Side-chain replacements in a minibinder against a Chlorovirus WLM domain-containing protein

The target was a WLM domain-containing protein from Chlorovirus.

Target sequence: MVQAFNVFIYFYLMKDTEKNMPYFIMSHVFAAISMATLGALMYKDSRSEEIDVVSSVNGKTYKVLRVGNFKEAADMLAALEDKARAFVDAASKKYPKDDNIRRIKKYWTGTITEIPQSDTIAYAIDKKELYMCIRDSTGRVQKLDDLLFVLLHELSHIMNPSWGHDESFWKQFKRTLEIANELGYLPYRDYDNYSVSVCGKNITSNPMTCVVRGECYSELKPIRPNY

Starting binder sequence: DPNSPEARARRRRARRELRAVNAIVAGLLASLRVIGPDSEEAREALRDFFAGVKRYMYRRAHRIVGDNIEPLMPELELNDRMVNDFFA

This is the structural model for those sequences.
Amino acid sequence: MVQAFNVFIYFYLMKDTEKNMPYFIMSHVFAAISMATLGALMYKDSRSEEIDVVSSVNGKTYKVLRVGNFKEAADMLAALEDKARAFVDAASKKYPKDDNIRRIKKYWTGTITEIPQSDTIAYAIDKKELYMCIRDSTGRVQKLDDLLFVLLHELSHIMNPSWGHDESFWKQFKRTLEIANELGYLPYRDYDNYSVSVCGKNITSNPMTCVVRGECYSELKPIRPNY
Amino acid sequence: DPNSPEARARRRRARRELRAVNAIVAGLLASLRVIGPDSEEAREALRDFFAGVKRYMYRRAHRIVGDNIEPLMPELELNDRMVNDFFA
Repeated sequence: MVQAFNVFIYFYLMKDTEKNMPYFIMSHVFAAISMATLGALMYKDSRSEEIDVVSSVNGKTYKVLRVGNFKEAADMLAALEDKARAFVDAASKKYPKDDNIRRIKKYWTGTITEIPQSDTIAYAIDKKELYMCIRDSTGRVQKLDDLLFVLLHELSHIMNPSWGHDESFWKQFKRTLEIANELGYLPYRDYDNYSVSVCGKNITSNPMTCVVRGECYSELKPIRPNY
Repeated sequence: DPNSPEARARRRRARRELRAVNAIVAGLLASLRVIGPDSEEAREALRDFFAGVKRYMYRRAHRIVGDNIEPLMPELELNDRMVNDFFA
């Protein structure tokens, strides 16, 4: 009785709206189905692959793959984040007028999520959220410095306003590696002579090699396995 | 090889999948405009939900085509525009 009266009052008060009651109800039903559909897609995409793990390195929680060795994976992501944050902070203090370094401080959230090995080793969403493979196909966590090299590659995409792997990107990546070397965050590695495998992809060149050899020309060589 | 028949087929599939997601998002946003969620809590929850959809679209795109997602950026940018317009 009271509920029927309240429903009647609601309809009466809404009689002058631009929308009739069946249309309003149908909109709620359609929205619920649409959200359930999108939610199911998101859940299926991640449910079997990720677990939240607290790192003992920095106390932060990381999403890592459900493939065992969870503590080592979370601790590697923590070490990478901490080192990259420290690098960005030091680089921004050293070069306060560098617009590209300022861009990374503005956009990157400072987090990294583990992804499975695929055709891509790392990517960013919206220049904010980083996703990165840290293990090879045997589940072995890769070396910190090789992973940091890959991470600086992705941060250079965030720093660089253009898309893709054009000449401006390679100039920015070279500069990023030079600053990281200068500030003591990532020593030079001669990938040109001593290539390494990271997540099933070969790193076969280093943009800094021309600087170290004194051979820089107007043309920059891209990192050969571009995925 | 980004110009191989296989690479082109992957890009076509990825574009189709992203278009399907965007069609659902467009319909959802139209329904939400009718519903008119009015609380700041509801609006923030919806922001988080659509951020999740965007993450899903990027992850799918990268899984299908790898690093070469530039041809798919129109669909990703369309998603951004639709969602941003709703919250404007």

All structures and outcomes here were predicted by computation, and none was measured in an assay.

The first step changed the binder from G to W at position 66 and D to N at position 67, in the loop after helix 2. Both old residues hydrogen-bonded through their backbones to target T120, while D67 also bonded to it by its side chain and lay against target Y227. The variant ranked far lower and was dropped. It could not be placed reliably on the target, so the reason was uncertain, but the loop may have needed glycine's small size and flexibility.

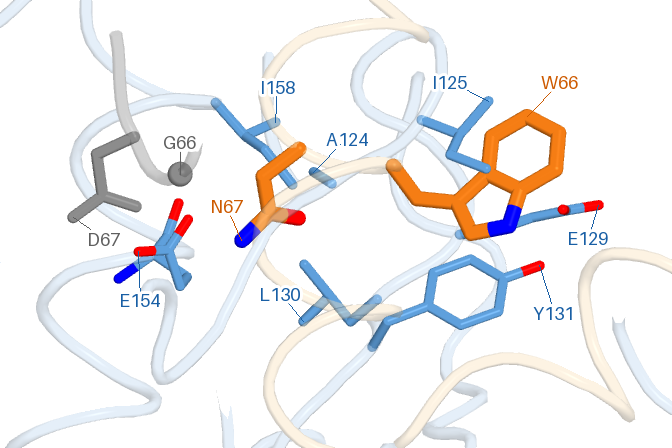
G to W at position 66 and D to N at position 67, overlaid on the earlier pose near target I125, E129 and Y131, with old side chains gray, new ones orange and target residues blue. Only one of the repeated predictions is pictured each time, with dashes for its possible hydrogen bonds; only those that persist from model to model count as bonds in the text.

The second step made three replacements: P to D at position 2, A to Q at position 42 and N to F at position 79. None of the old residues had a lasting contact with the target. The ranking stayed about level, and the parent sequence, meaning the best design so far, was kept. The new residues made no lasting contact either, which probably explained the indifference.

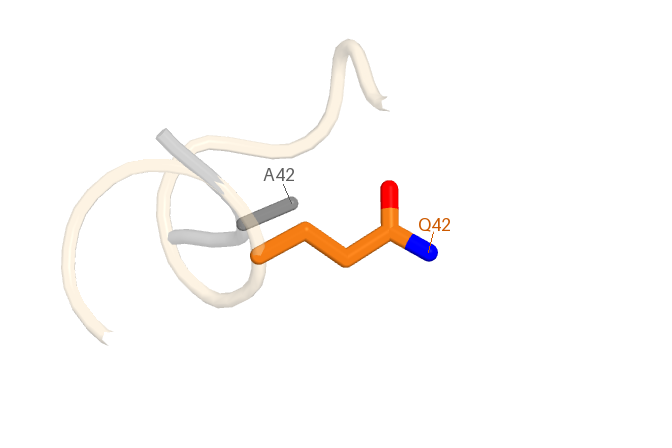
A to Q at position 42, with no target residue near enough to draw.

Next came L to R at position 28 and I to L at position 35, in helix 1. L28 had rested on target A31, S34 and M35, and I35 on target S27 and H28. The pair was predicted to weaken binding and was discarded. The binder shifted, R28 kept only target M35, and L35 met target F24 and H28. A charge on that largely nonpolar patch was the likelier problem, though neither replacement was tried alone.

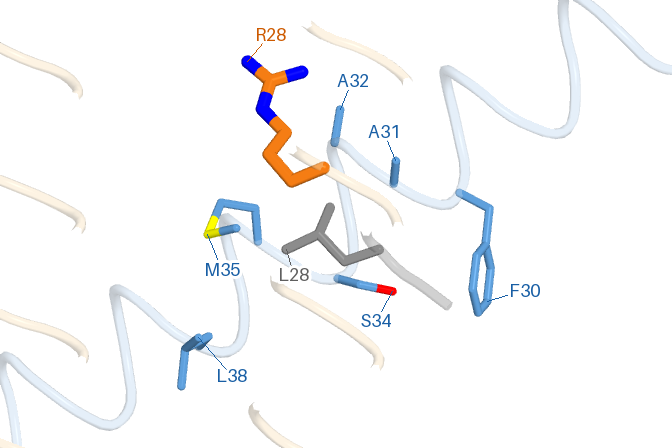
L to R at position 28, beside target A31, S34 and M35.

In helix 2, the fourth step tried V to I at position 53 and R to Q at position 55. V53 had touched target L38 and M42, while R55 lay against target I125 and formed a salt bridge with E129. Predicted binding hardly changed, so the parent sequence stayed. I53 kept the same partners, and Q55 retained target I125 while hydrogen-bonding to E129 and Y131. Neutral hydrogen bonds apparently could stand in for this salt bridge.

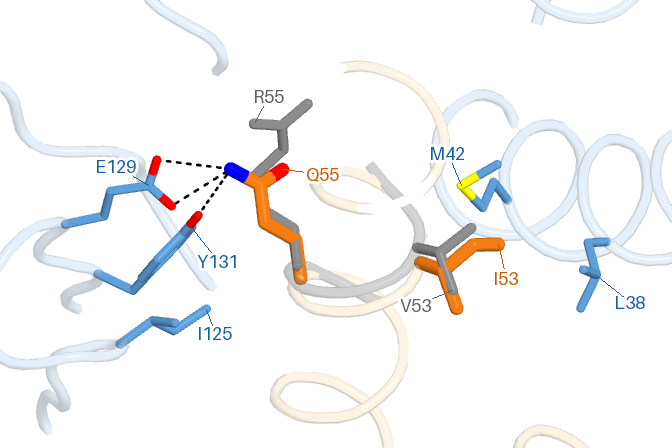
V to I at position 53 and R to Q at position 55, with target L38, M42, I125, E129 and Y131.

The fifth step brought V to A at position 65, which had no stable contact, and D to A at position 67, which had engaged target T120 and Y227. The modelled interface improved, and this became the parent sequence. A67 kept the backbone bond to target T120 and nestled against D119 and T120, while binder R59 gained contact with target Y131. Removing a negative charge near target D119 plausibly helped, although the two replacements were not separated.

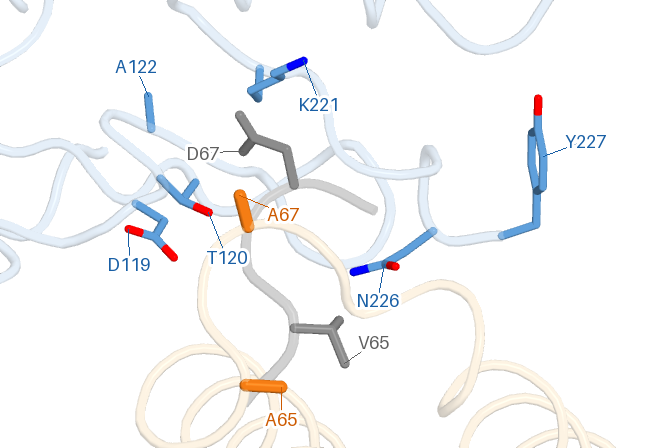
V to A at position 65 and D to A at position 67, near target D119, T120 and Y227.

The sixth step combined K to N at position 54, Y to F at position 58 and R to Q at position 60. K54 had formed a salt bridge with target D126, Y58 leaned on target I125, and R60 grazed target D45. This variant ranked lower and was set aside. F58 kept its partner and Q60 hydrogen-bonded to target D45, but N54 lost contact, and binder R63 lost its bridge to target E49. Poorer pairing with the target's acidic residues was a likely cause.

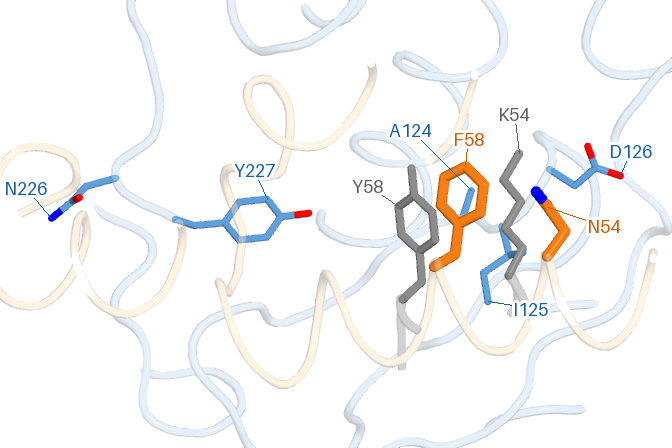
K to N at position 54 and Y to F at position 58, near target I125 and D126.

Then came R to Y at position 55 and E to R at position 70. R55 had engaged target I125 and E129, whereas E70, in helix 3, only brushed target W163. The modelled interface deteriorated, and neither replacement was kept. Y55 touched both former partners without a salt bridge, R70 had no lasting contact, and binder A67 lost its bond to target T120. Given the earlier tolerance of glutamine, position 55 may have needed a polar bond to target E129 more than a charge.

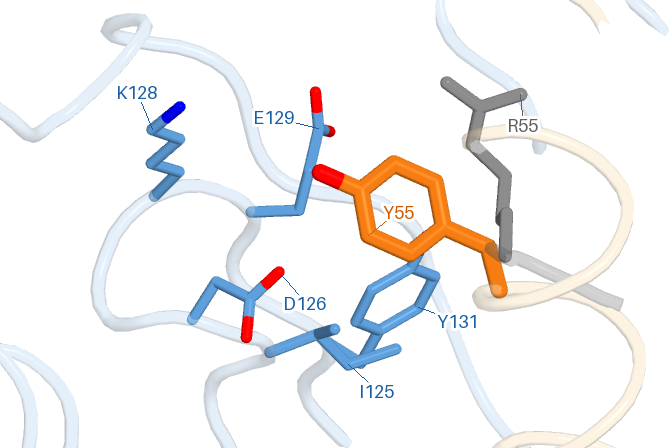
R to Y at position 55, beside target I125, E129 and Y131.

The eighth step tried V to T at position 34, G to Q at position 36 and A to K at position 67. V34 had sat against target Y23, F24 and S27, G36 had no regular partner, and A67 met target D119 and T120. The result ranked about equally, leaving the parent sequence in place. T34 lost target F24, Q36 just reached target K19, and K67 kept its packing without the backbone bond. The contacts did not explain why these losses cost so little.

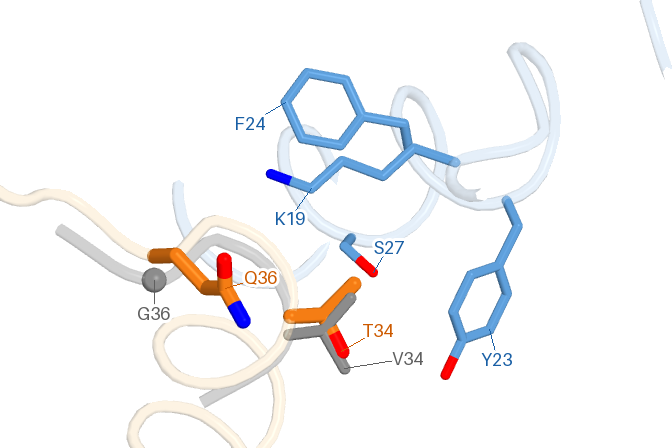
V to T at position 34 and G to Q at position 36, with target K19, Y23, F24 and S27.

The ninth step introduced M to R at position 57 in helix 2, with M to Q at position 73 and L to R at position 78 in helix 3. In the parent sequence, none consistently touched the target. Together they were predicted to strengthen binding, and all were carried forward. Only Q73 found a partner, target R224. Elsewhere, binder V25 gained target L38, while some contacts lapsed, including binder R59's bridge to target D45. The new packing or the removal of unengaged hydrophobic side chains may have helped, but no single replacement could be credited.

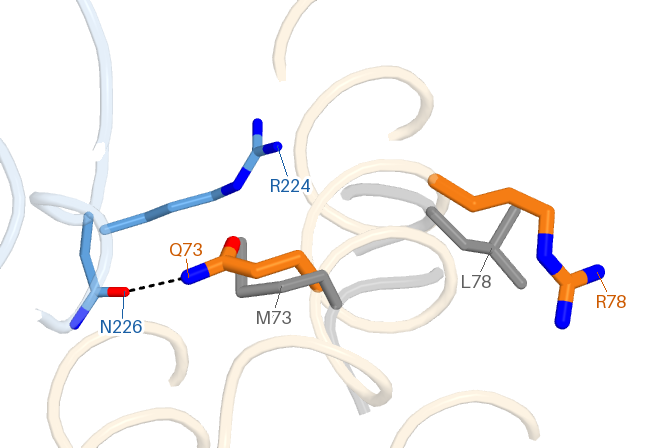
M to Q at position 73 and L to R at position 78, with target R224 and N226.

The tenth step made A to Q at position 42, H to F at position 62 and E to K at position 77. Only H62 had a target partner, Y123. The design ranked lower and was not retained. F62 still lay against that tyrosine and the others stayed out of contact, so the contacts offered no clear reason. Histidine's polarity may have suited the site better.

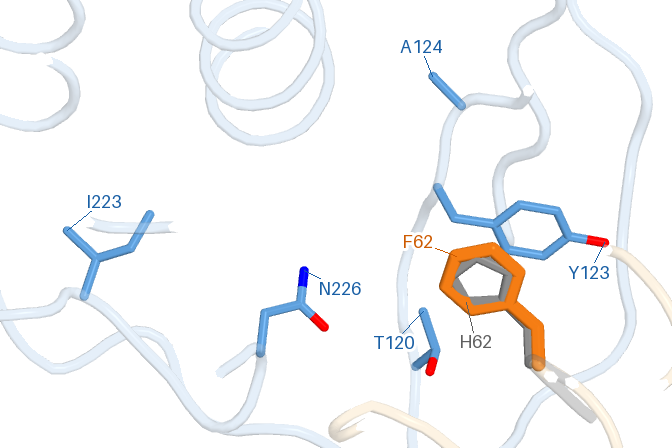
H to F at position 62, near target T120 and Y123.

The next replacements were F to Y at position 49, V to I at position 53 and R to L at position 63. F49 had covered target M35, L38 and M42, V53 shared the latter two, and R63 formed salt bridges with target D45 and E49. Predicted binding weakened sharply, and the parent sequence stood. In a shifted pose, Y49 hydrogen-bonded to the backbone of target M35 but left L38, and L63 traded its bridges for contact with target P116. I53 kept its partners and had been tolerated before, so suspicion fell on the lost charge and on the hydroxyl in a hydrophobic patch.

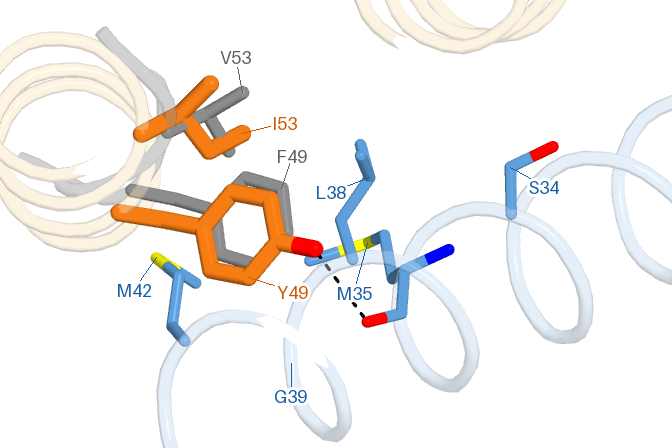
F to Y at position 49 and V to I at position 53, against target M35, L38 and M42.

The twelfth step involved L to F at position 46, R to L at position 59 and A to G at position 65. L46 had touched target M35, R59 bridged to target E50 and lay along Y131, and A65 skimmed target D119. The variant ranked much lower and was dropped. F46 and G65 kept those contacts, while L59 met target Y123 and Y131 without the bridge. The binder moved, and its loop lost the backbone bonds to target T120. The missing charge probably mattered, though glycine could also have loosened the helix end.

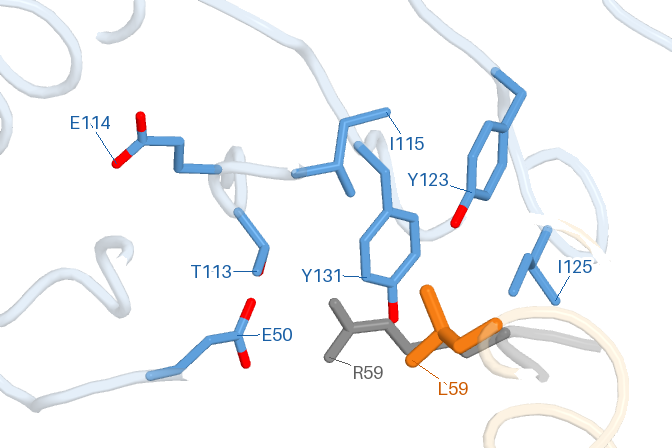
R to L at position 59, among target E50, Y123 and Y131.

Another step joined R to I at position 63, G to E at position 66 and E to T at position 70. R63 had paired with target D45 and E49, G66 bonded to target T120, and E70 had no stable partner. The modelled interface deteriorated greatly, so the parent sequence was kept. The binder repositioned, with I63 against target E49 and P116, E66 bonded backbone to backbone with target D119, and T70 grazing that aspartate. Binder R10 also lost its bridge to target D119. Removing an arginine and placing glutamate beside this acidic surface likely worked against the design.

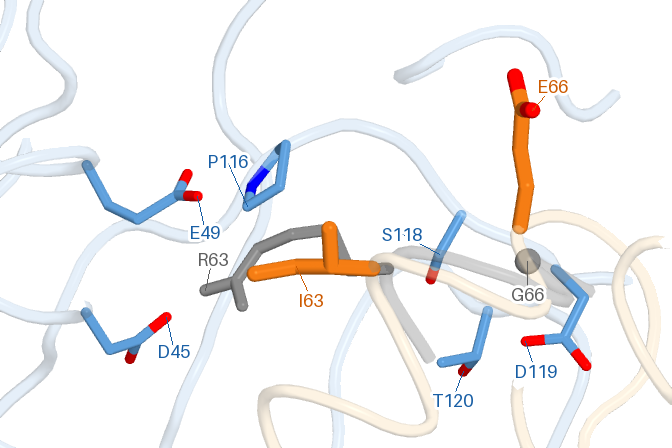
R to I at position 63 and G to E at position 66, near target D45, E49, P116 and D119.

The fourteenth step tried E to D at position 41, R to M at position 59 and E to D at position 70. Only R59 had engaged the target, at E50 and Y131. This set was predicted to weaken binding severely and was discarded. Neither aspartate found a partner, M59 retained only target Y131, and the loop's bonds to target T120 disappeared. Methionine offered a long side chain without charge, which again suggested that the salt bridge mattered.

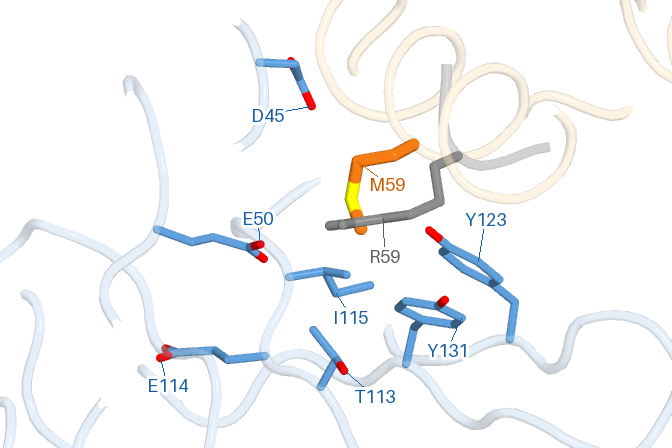
R to M at position 59, with target D45, E50 and Y131.

The fifteenth step paired R to Q at position 59 with R to L at position 63, where the arginines had between them bridged to target D45, E49 and E50. It ranked far below the parent sequence and was not adopted. Q59 made only glancing contacts, L63 held none, and the shifted binder lost its loop bonds to target T120. Neutral side chains seemed unable to hold this acidic patch.

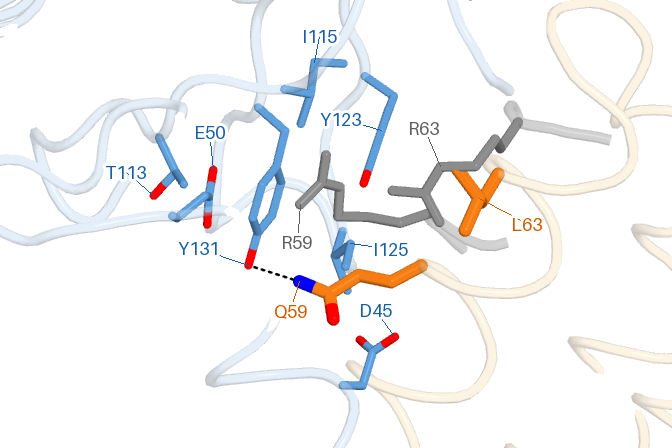
R to Q at position 59 and R to L at position 63, near target D45, E50, Y123 and Y131.

The best design overall came from the ninth step and ranked far higher than the start, with a confidently predicted interface. It carried M to R at position 57, V to A at position 65, D to A at position 67, M to Q at position 73 and L to R at position 78.

Final binder sequence: DPNSPEARARRRRARRELRAVNAIVAGLLASLRVIGPDSEEAREALRDFFAGVKRYRYRRAHRIAGANIEPLQPELERNDRMVNDFFA

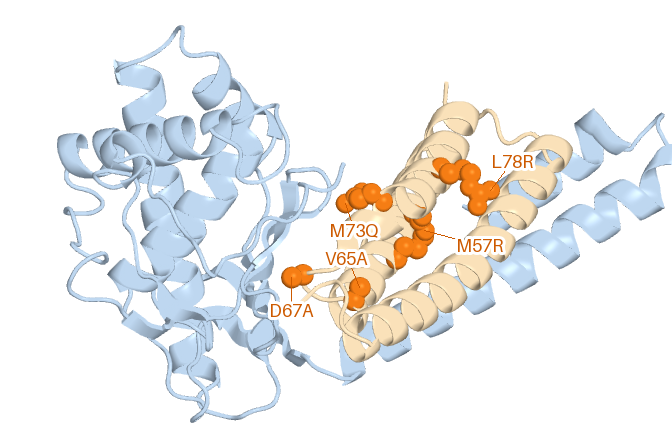
The whole final complex, with the target pale blue, the binder pale orange and side chains that differ from the start as orange spheres.

The predictions favored a binder that matched two kinds of surface. Against the target helix bearing A31, M35, L38 and M42, they favored hydrophobic side chains, supplied by binder I24, V25, L28, L46, F49, V53 and Y56. Isoleucine appeared acceptable at position 53, while variants with arginine at 28 or tyrosine at 49 ranked lower. Against the target's acidic residues, they favored binder K54 facing D126 and, above all, R59 facing E50 and R63 facing D45 and E49. Every variant lacking either arginine ranked far lower, although each carried other replacements too.

The predictions also leaned toward arginine or glutamine at binder position 55, histidine at 62, and glycine at 66 beside target T120. Alanines at 65 and 67 were favored as a pair, and polar residues at 57, 73 and 78 as a group. The main things to avoid were neutralizing positions 59 and 63, putting bulk or negative charge at 66, and adding polarity to the middle of the hydrophobic patch.